A lone tryptophan sat in a helix at this binding site, with nonpolar side chains around it and glutamates just beyond. It belonged to the target, a HicB-like antitoxin domain-containing protein from Chloroflexota, whose partner here was an 85-residue helical minibinder. All structures were predicted, and effects on binding were computed from those models rather than measured.

Target sequence: MSKPFHVIRDSIVLEFRREPEGGYTVTVPALPGCLTYGESFEEAMSRIDDAIAGWLAVAKEEDFPILVGEAF

Starting binder: SEAEMLLGMAEDLLAETEEFLGEVDPGALGVRMVLERVIDALREAIEEIRAGEIDLQAAKVKIRQYRNLLDEARRDYAAWRRANQ

Folding the sequences together gives this model.
Amino acid sequence: MSKPFHVIRDSIVLEFRREPEGGYTVTVPALPGCLTYGESFEEAMSRIDDAIAGWLAVAKEEDFPILVGEAF
Amino acid sequence: SEAEMLLGMAEDLLAETEEFLGEVDPGALGVRMVLERVIDALREAIEEIRAGEIDLQAAKVKIRQYRNLLDEARRDYAAWRRANQ
């Protein structure tokens, strides 16, 4: 398993992991369960926005509080 | 109890995800990687629920997210198969 690296965008920490078979998985530590995959860094970076939106929609439906202060 | 209900849901989802992974073509790399990460995450969540180490509201969000990821992986796999016929 490769060592993950972090990208900060819009005050959100994104955790990228290069997969041994190619591509990247991306998780968002502040948003448990938020995950996507892309064949390239650019694709993975593009797709994480939709994953974040989907996560926030689920959290809203479940009335799950999130700490939105400086992270958003 | 709510914890027992969520544990059952997570265990069922894990089994469903593992079964689907066994059906996925080795060449569908993106689909396989998502499924493997969901499996890892579900196993961790199950352990946390059993140990009482997780907020049950957070567990509900996680389980719903992993269900959504499995559903997406099924759609992505169908698309992959069409592109690789």
């Amino acid at each position: 398993m490769s060592k993950p690296f972090h990208v900060i965008r819009d005050s959100i920490v994104l955790e990228f992991r290069r997969e041994p078979e190619g591509g990247y998985t991306v998780t968002v530590p502040a948003l448990p369960g938020c995950l996507t995959y892309g064949e390239s860094f650019e694709e993975a970076m593009s797709r994480i926005d939709d994953a974040i939106a989907g996560w926030l929609a689920v959290a809203k439906e479940e009335d799950f509080p999130i700490l939105v202060g400086e992270a958003f | 109890s709510e914890a027992e209900m969520l544990l059952g849901m997570a265990e069922d989802l894990l089994a469903e995800t593992e079964e689907f992974l066994g059906e996925v073509d080795p060449g569908a790399l993106g689909v396989r990687m998502v499924l493997e990460r969901v499996i890892d995450a579900l196993r961790e969540a199950i352990e946390e629920i059993r140990a009482g180490e997780i907020d049950l509201q957070a567990a509900k969000v996680k389980i719903r997210q992993y269900r959504n990821l499995l559903d997406e992986a099924r759609r992505d796999y169908a698309a992959w198969r069409r592109a690789n016929q």

The binder's helix 2 faced target strand residues E19, L35 and Y37, while helix 3 ran past target R47, W55, E62 and F64. Each step was compared with the parent sequence, meaning the best design up to that point.

Step 1 was L29→E + R64→P. In helix 2, L29 had rested on target E21; in helix 3, R64 had lain against target V58 and formed salt bridges with E61 and E62. The pair underperformed in silico and was dropped. No reliable complex emerged. Charge repulsion, lost salt bridges or a proline-distorted helix could each have contributed.

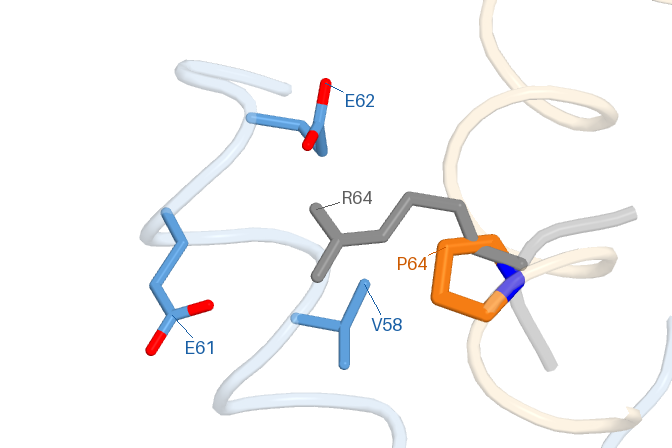
R64→P beside target V58, E61 and E62, with the old side chain gray, the new one orange and target residues blue. Here and below, any dashes link polar atoms that lie close in one sampled model; the description keeps to bonds found in a majority of the models.

Step 2, L29→A, shortened the leucine next to target E21. Predicted binding was about the same, and the parent sequence stayed. Alanine only grazed E21, suggesting that this contact mattered little.

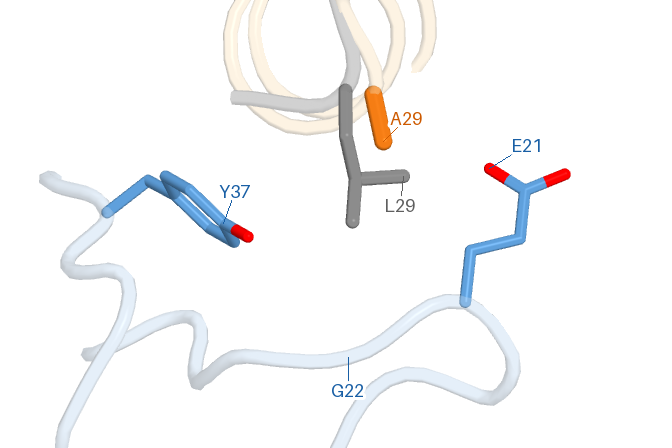
L29→A near target E21, G22 and Y37.

In step 3, R64→K replaced the arginine bridging target E61 and E62. It was predicted to impair binding and was set aside. The binder could not be placed with confidence. Positive charge alone seemed insufficient, perhaps because lysine lacks arginine's reach and broad hydrogen-bonding head.

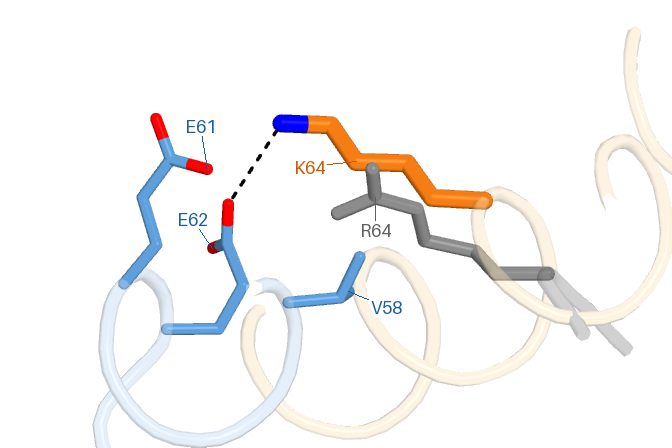
R64→K with target V58, E61 and E62.

Step 4 combined K60→R + Q65→F in helix 3, where K60 had paired with target E62 and Q65 had touched target G33 and W55. The variant came out ahead in the prediction, and both changes were kept. R60 preserved the salt bridge, F65 added target C34 and G54 to the old contacts, and binder V61 reached target A59. An aromatic ring plausibly suited the flat surface left by the glycines, though neither change was tested alone.

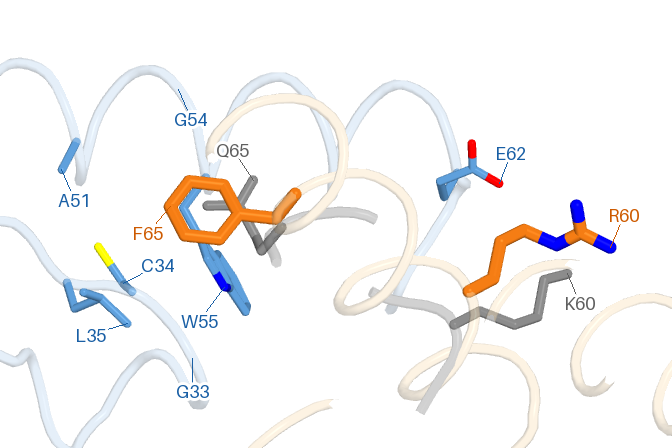
K60→R + Q65→F among target G33, C34, G54, W55 and E62.

Step 5 made A58→L at a helix 3 alanine that touched target F64. This was predicted to boost binding greatly and joined the parent sequence. Leucine spanned target P32 and F64, probably filling nonpolar space that a methyl group could not. Binder V34 also gained contact with target Y37.

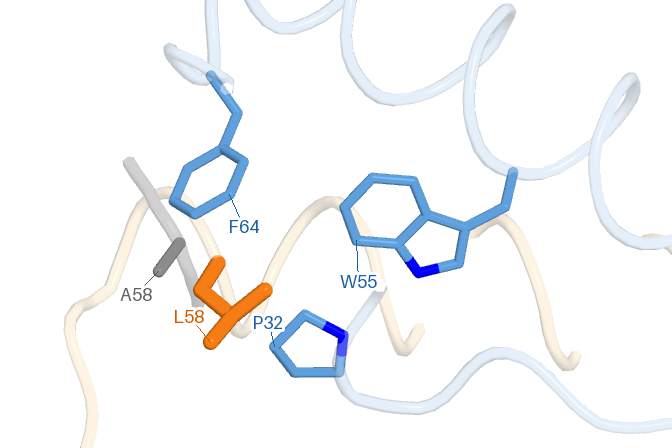
A58→L alongside target P32, W55 and F64.

Step 6 was M33→Q + L69→V. In helix 2, M33 had covered target E19, E21 and Y37; in helix 3, L69 had met target L35. The prediction hardly moved, so neither was kept. Q33 retained only Y37 and V69 had no lasting partner, but binder Y66 picked up L35, possibly compensating.

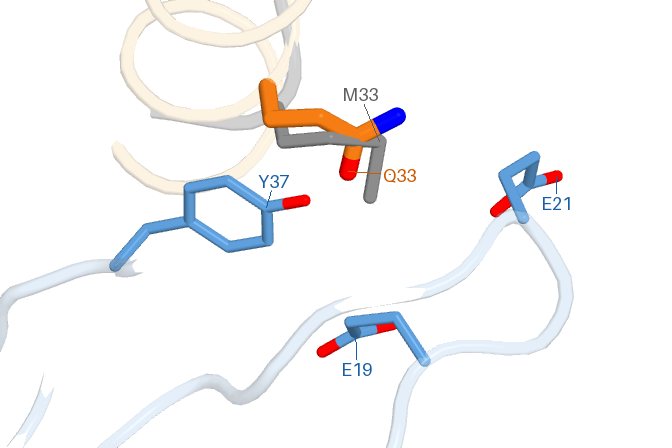
M33→Q facing target E19, E21 and Y37.

In step 7, G30→I replaced a helix 2 glycine whose backbone had hydrogen-bonded to target E39. It finished about level in silico and was not adopted. Isoleucine leaned on E39, but binder V34 lost target Y37 and binder D76 lost its salt bridge to target R47, so gains and losses may have cancelled.

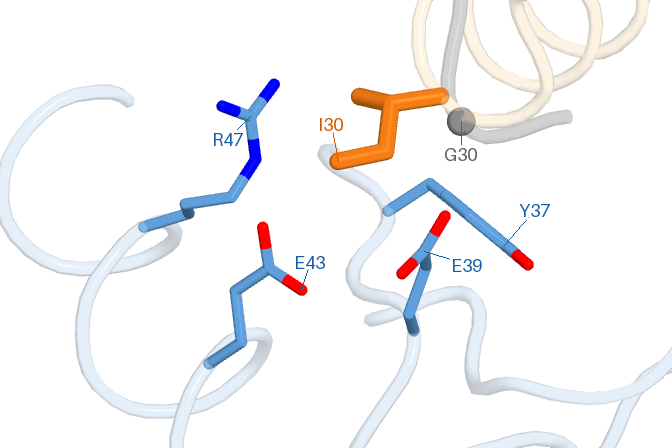
G30→I near target Y37, E39, E43 and R47.

Step 8, R60→F, exchanged an arginine that had lain against target E62 and paired with its charge. The variant was predicted to bind far worse and was discarded. It gave no dependable binding geometry. Lysine and arginine had both formed this salt bridge, so losing the charge was a likely cause.

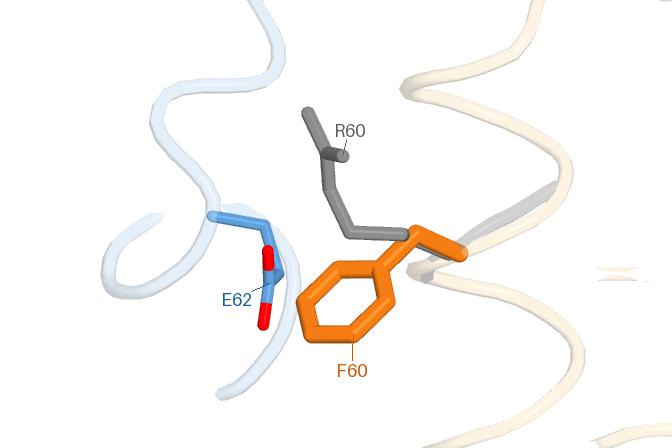
R60→F by target E62, with the variant laid onto the earlier design's pose.

Step 9 introduced E72→W in helix 3, at a glutamate salt-bridged to target R47. It fell far behind in the prediction, and E72 stayed. Tryptophan touched R47 but offered no opposite charge, which probably explained much of the cost. Binder Q57 also lost its hydrogen bond to the backbone of target E62.

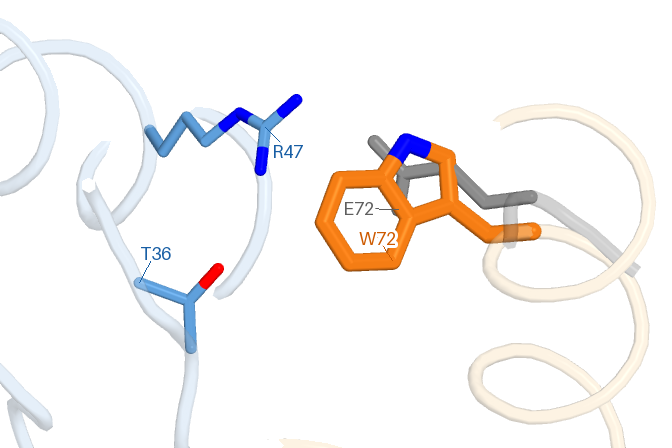
E72→W next to target T36 and R47.

Step 10 tried R37→H + E72→W. In helix 2, R37 had formed a salt bridge with target E19 and touched T25, while E72 had paired with target R47. This variant underperformed badly in silico and was dropped. H37 hydrogen-bonded to E19 and T25 and reached target L35, but W72 found no consistent partner. Since E72→W was already costly alone, histidine's own effect remained unclear.

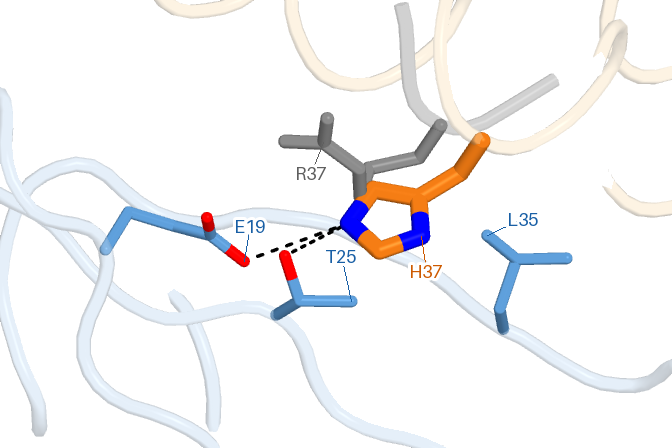
R37→H with target E19, T25 and L35.

In step 11, V61→Q altered a helix 3 valine nestled among target W55, V58, A59, E62 and F64. It was predicted to diminish binding sharply, so valine remained. Glutamine lost E62 and F64, and binder K62 left target G33. A polar amide was presumably a poor fit for this largely hydrophobic pocket.

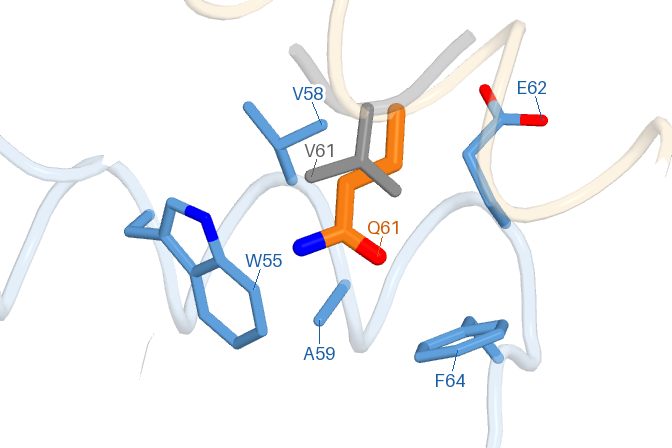
V61→Q amid target W55, V58, A59, E62 and F64.

Step 12 made V34→S in helix 2, where valine had rested on target Y37. It outperformed the parent sequence in silico and was carried forward. Serine only brushed target Y37 and R47, so the contacts did not explain the gain.

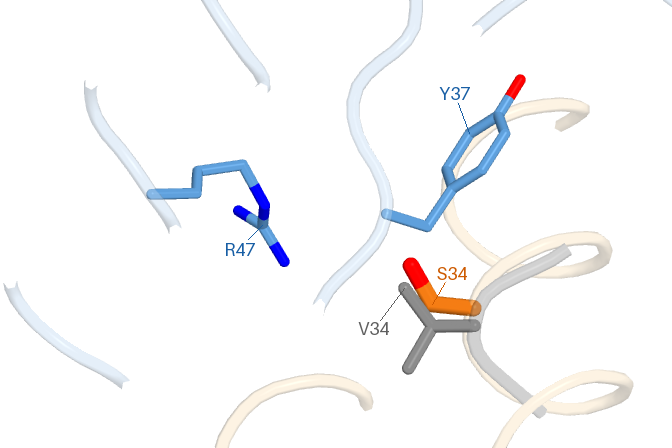
V34→S near target Y37 and R47.

Step 13, R64→Y, replaced the arginine that engaged target V58, E61 and E62. The design was predicted to bind much worse and was rejected. The binder docked differently, with Y64 on target L35. Together with the lysine and proline variants, this suggested that arginine's paired salt bridges helped fix the binder's orientation.

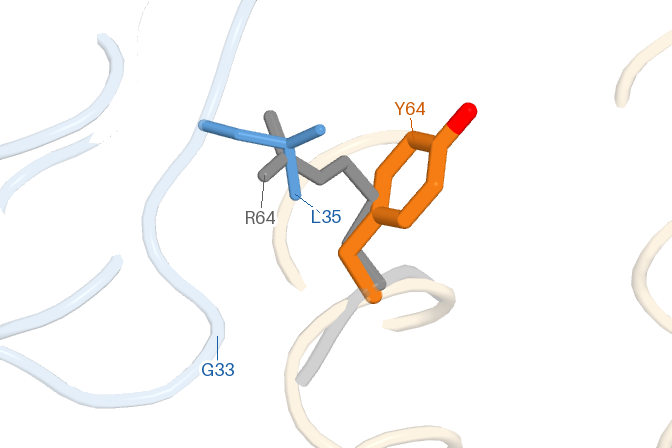
R64→Y with target G33 and L35, the old binder laid onto the new pose.

Step 14 was Q57→M in helix 3. Glutamine had hydrogen-bonded to the backbone of target E62 and D63 and touched F64. The prediction was essentially a tie, and Q57 stayed. Methionine kept only F64, so the hydrogen bonds appeared dispensable or were offset by nonpolar packing.

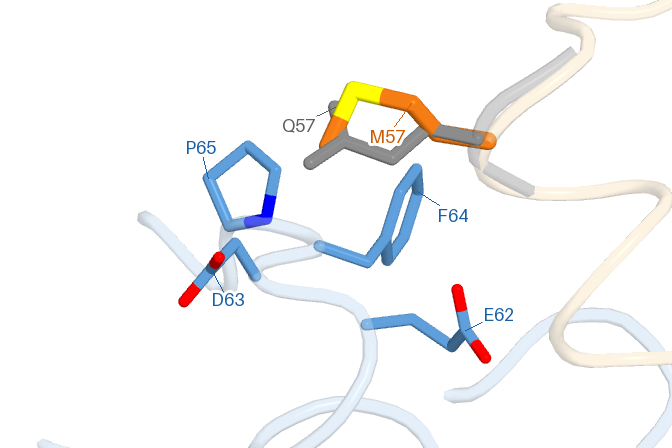
Q57→M beside target E62, D63, F64 and P65.

In step 15, M33→R replaced the methionine lying across target E19, E21 and Y37. Modelled binding held steady, and the change was not kept. Arginine retained Y37 and formed a salt bridge with E21, whose benefit may have been cancelled by the cost of shedding water from the charges.

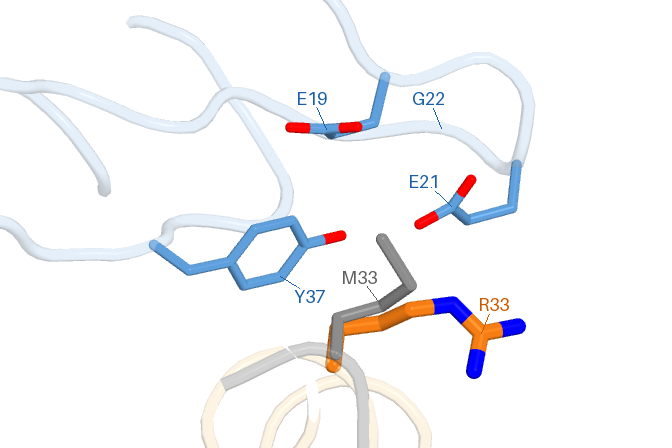
M33→R facing target E19, E21, G22 and Y37.

Step 16, L69→G, removed the side chain that touched target L35. It made little difference in silico, and the parent sequence stood. Glycine made no persistent contact and binder F65 lost target G33, so neither contact seemed essential.

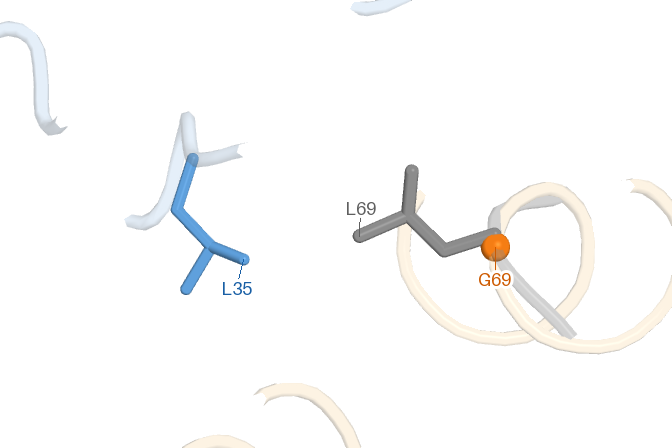
L69→G opposite target L35.

Step 17 tested L69→V alone, at the same contact with target L35. It came out roughly even in the prediction and was not adopted. Valine had no stable partner, binder Y66 took up L35, and binder F65 lost target G54. As with glycine, position 69 appeared tolerant of a smaller residue.

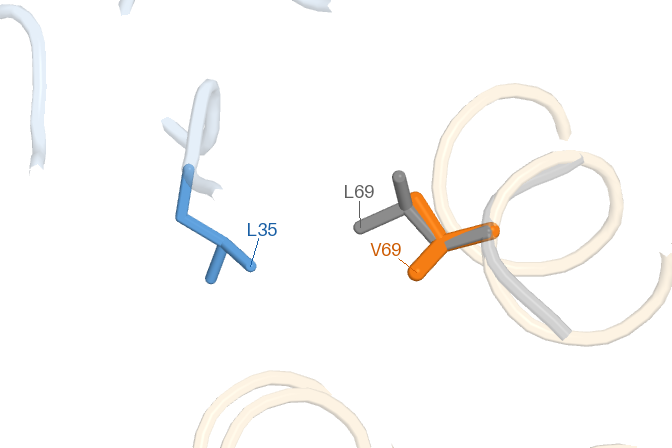
L69→V opposite target L35.

The best design overall was the step 12 variant, carrying V34→S + A58→L + K60→R + Q65→F. It was predicted to bind far better than the start, with a confidently modelled interface.

Final binder: SEAEMLLGMAEDLLAETEEFLGEVDPGALGVRMSLERVIDALREAIEEIRAGEIDLQLARVKIRFYRNLLDEARRDYAAWRRANQ

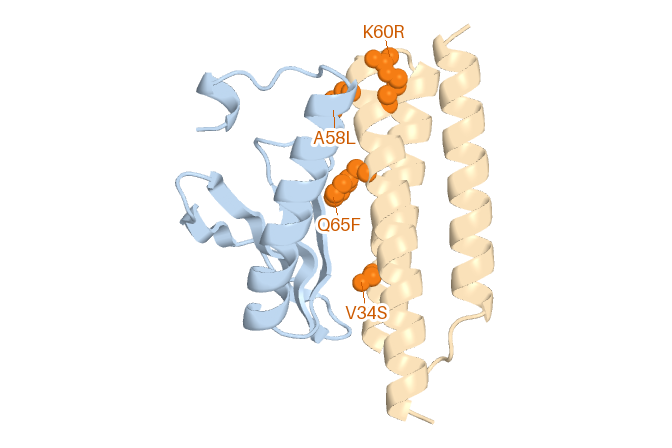
The whole final complex, with the target pale blue, the binder pale orange and side chains that differ from the start as orange spheres.

For this target, the predictions favored a hydrophobic center on binder helix 3: leucine at 58 against target P32 and F64, valine at 61 in the pocket by target W55, and phenylalanine at 65 over target G33, G54 and W55, although that ring was only introduced together with R60. Around it they favored complementary charges, with binder R60 on target E62, arginine specifically at 64 for target E61 and E62, and binder E72 on target R47. Binder R37 and D76 also formed salt bridges, to target E19 and R47 respectively, but were never changed alone.

Serine was preferred to valine at binder position 34, while 29, 30, 33, 57 and 69 each accepted substitution without predicted gain. The changes to avoid were a polar amide at 61, aromatic rings in place of the charges at 60 or 72, and replacement of the arginine at 64, even by lysine.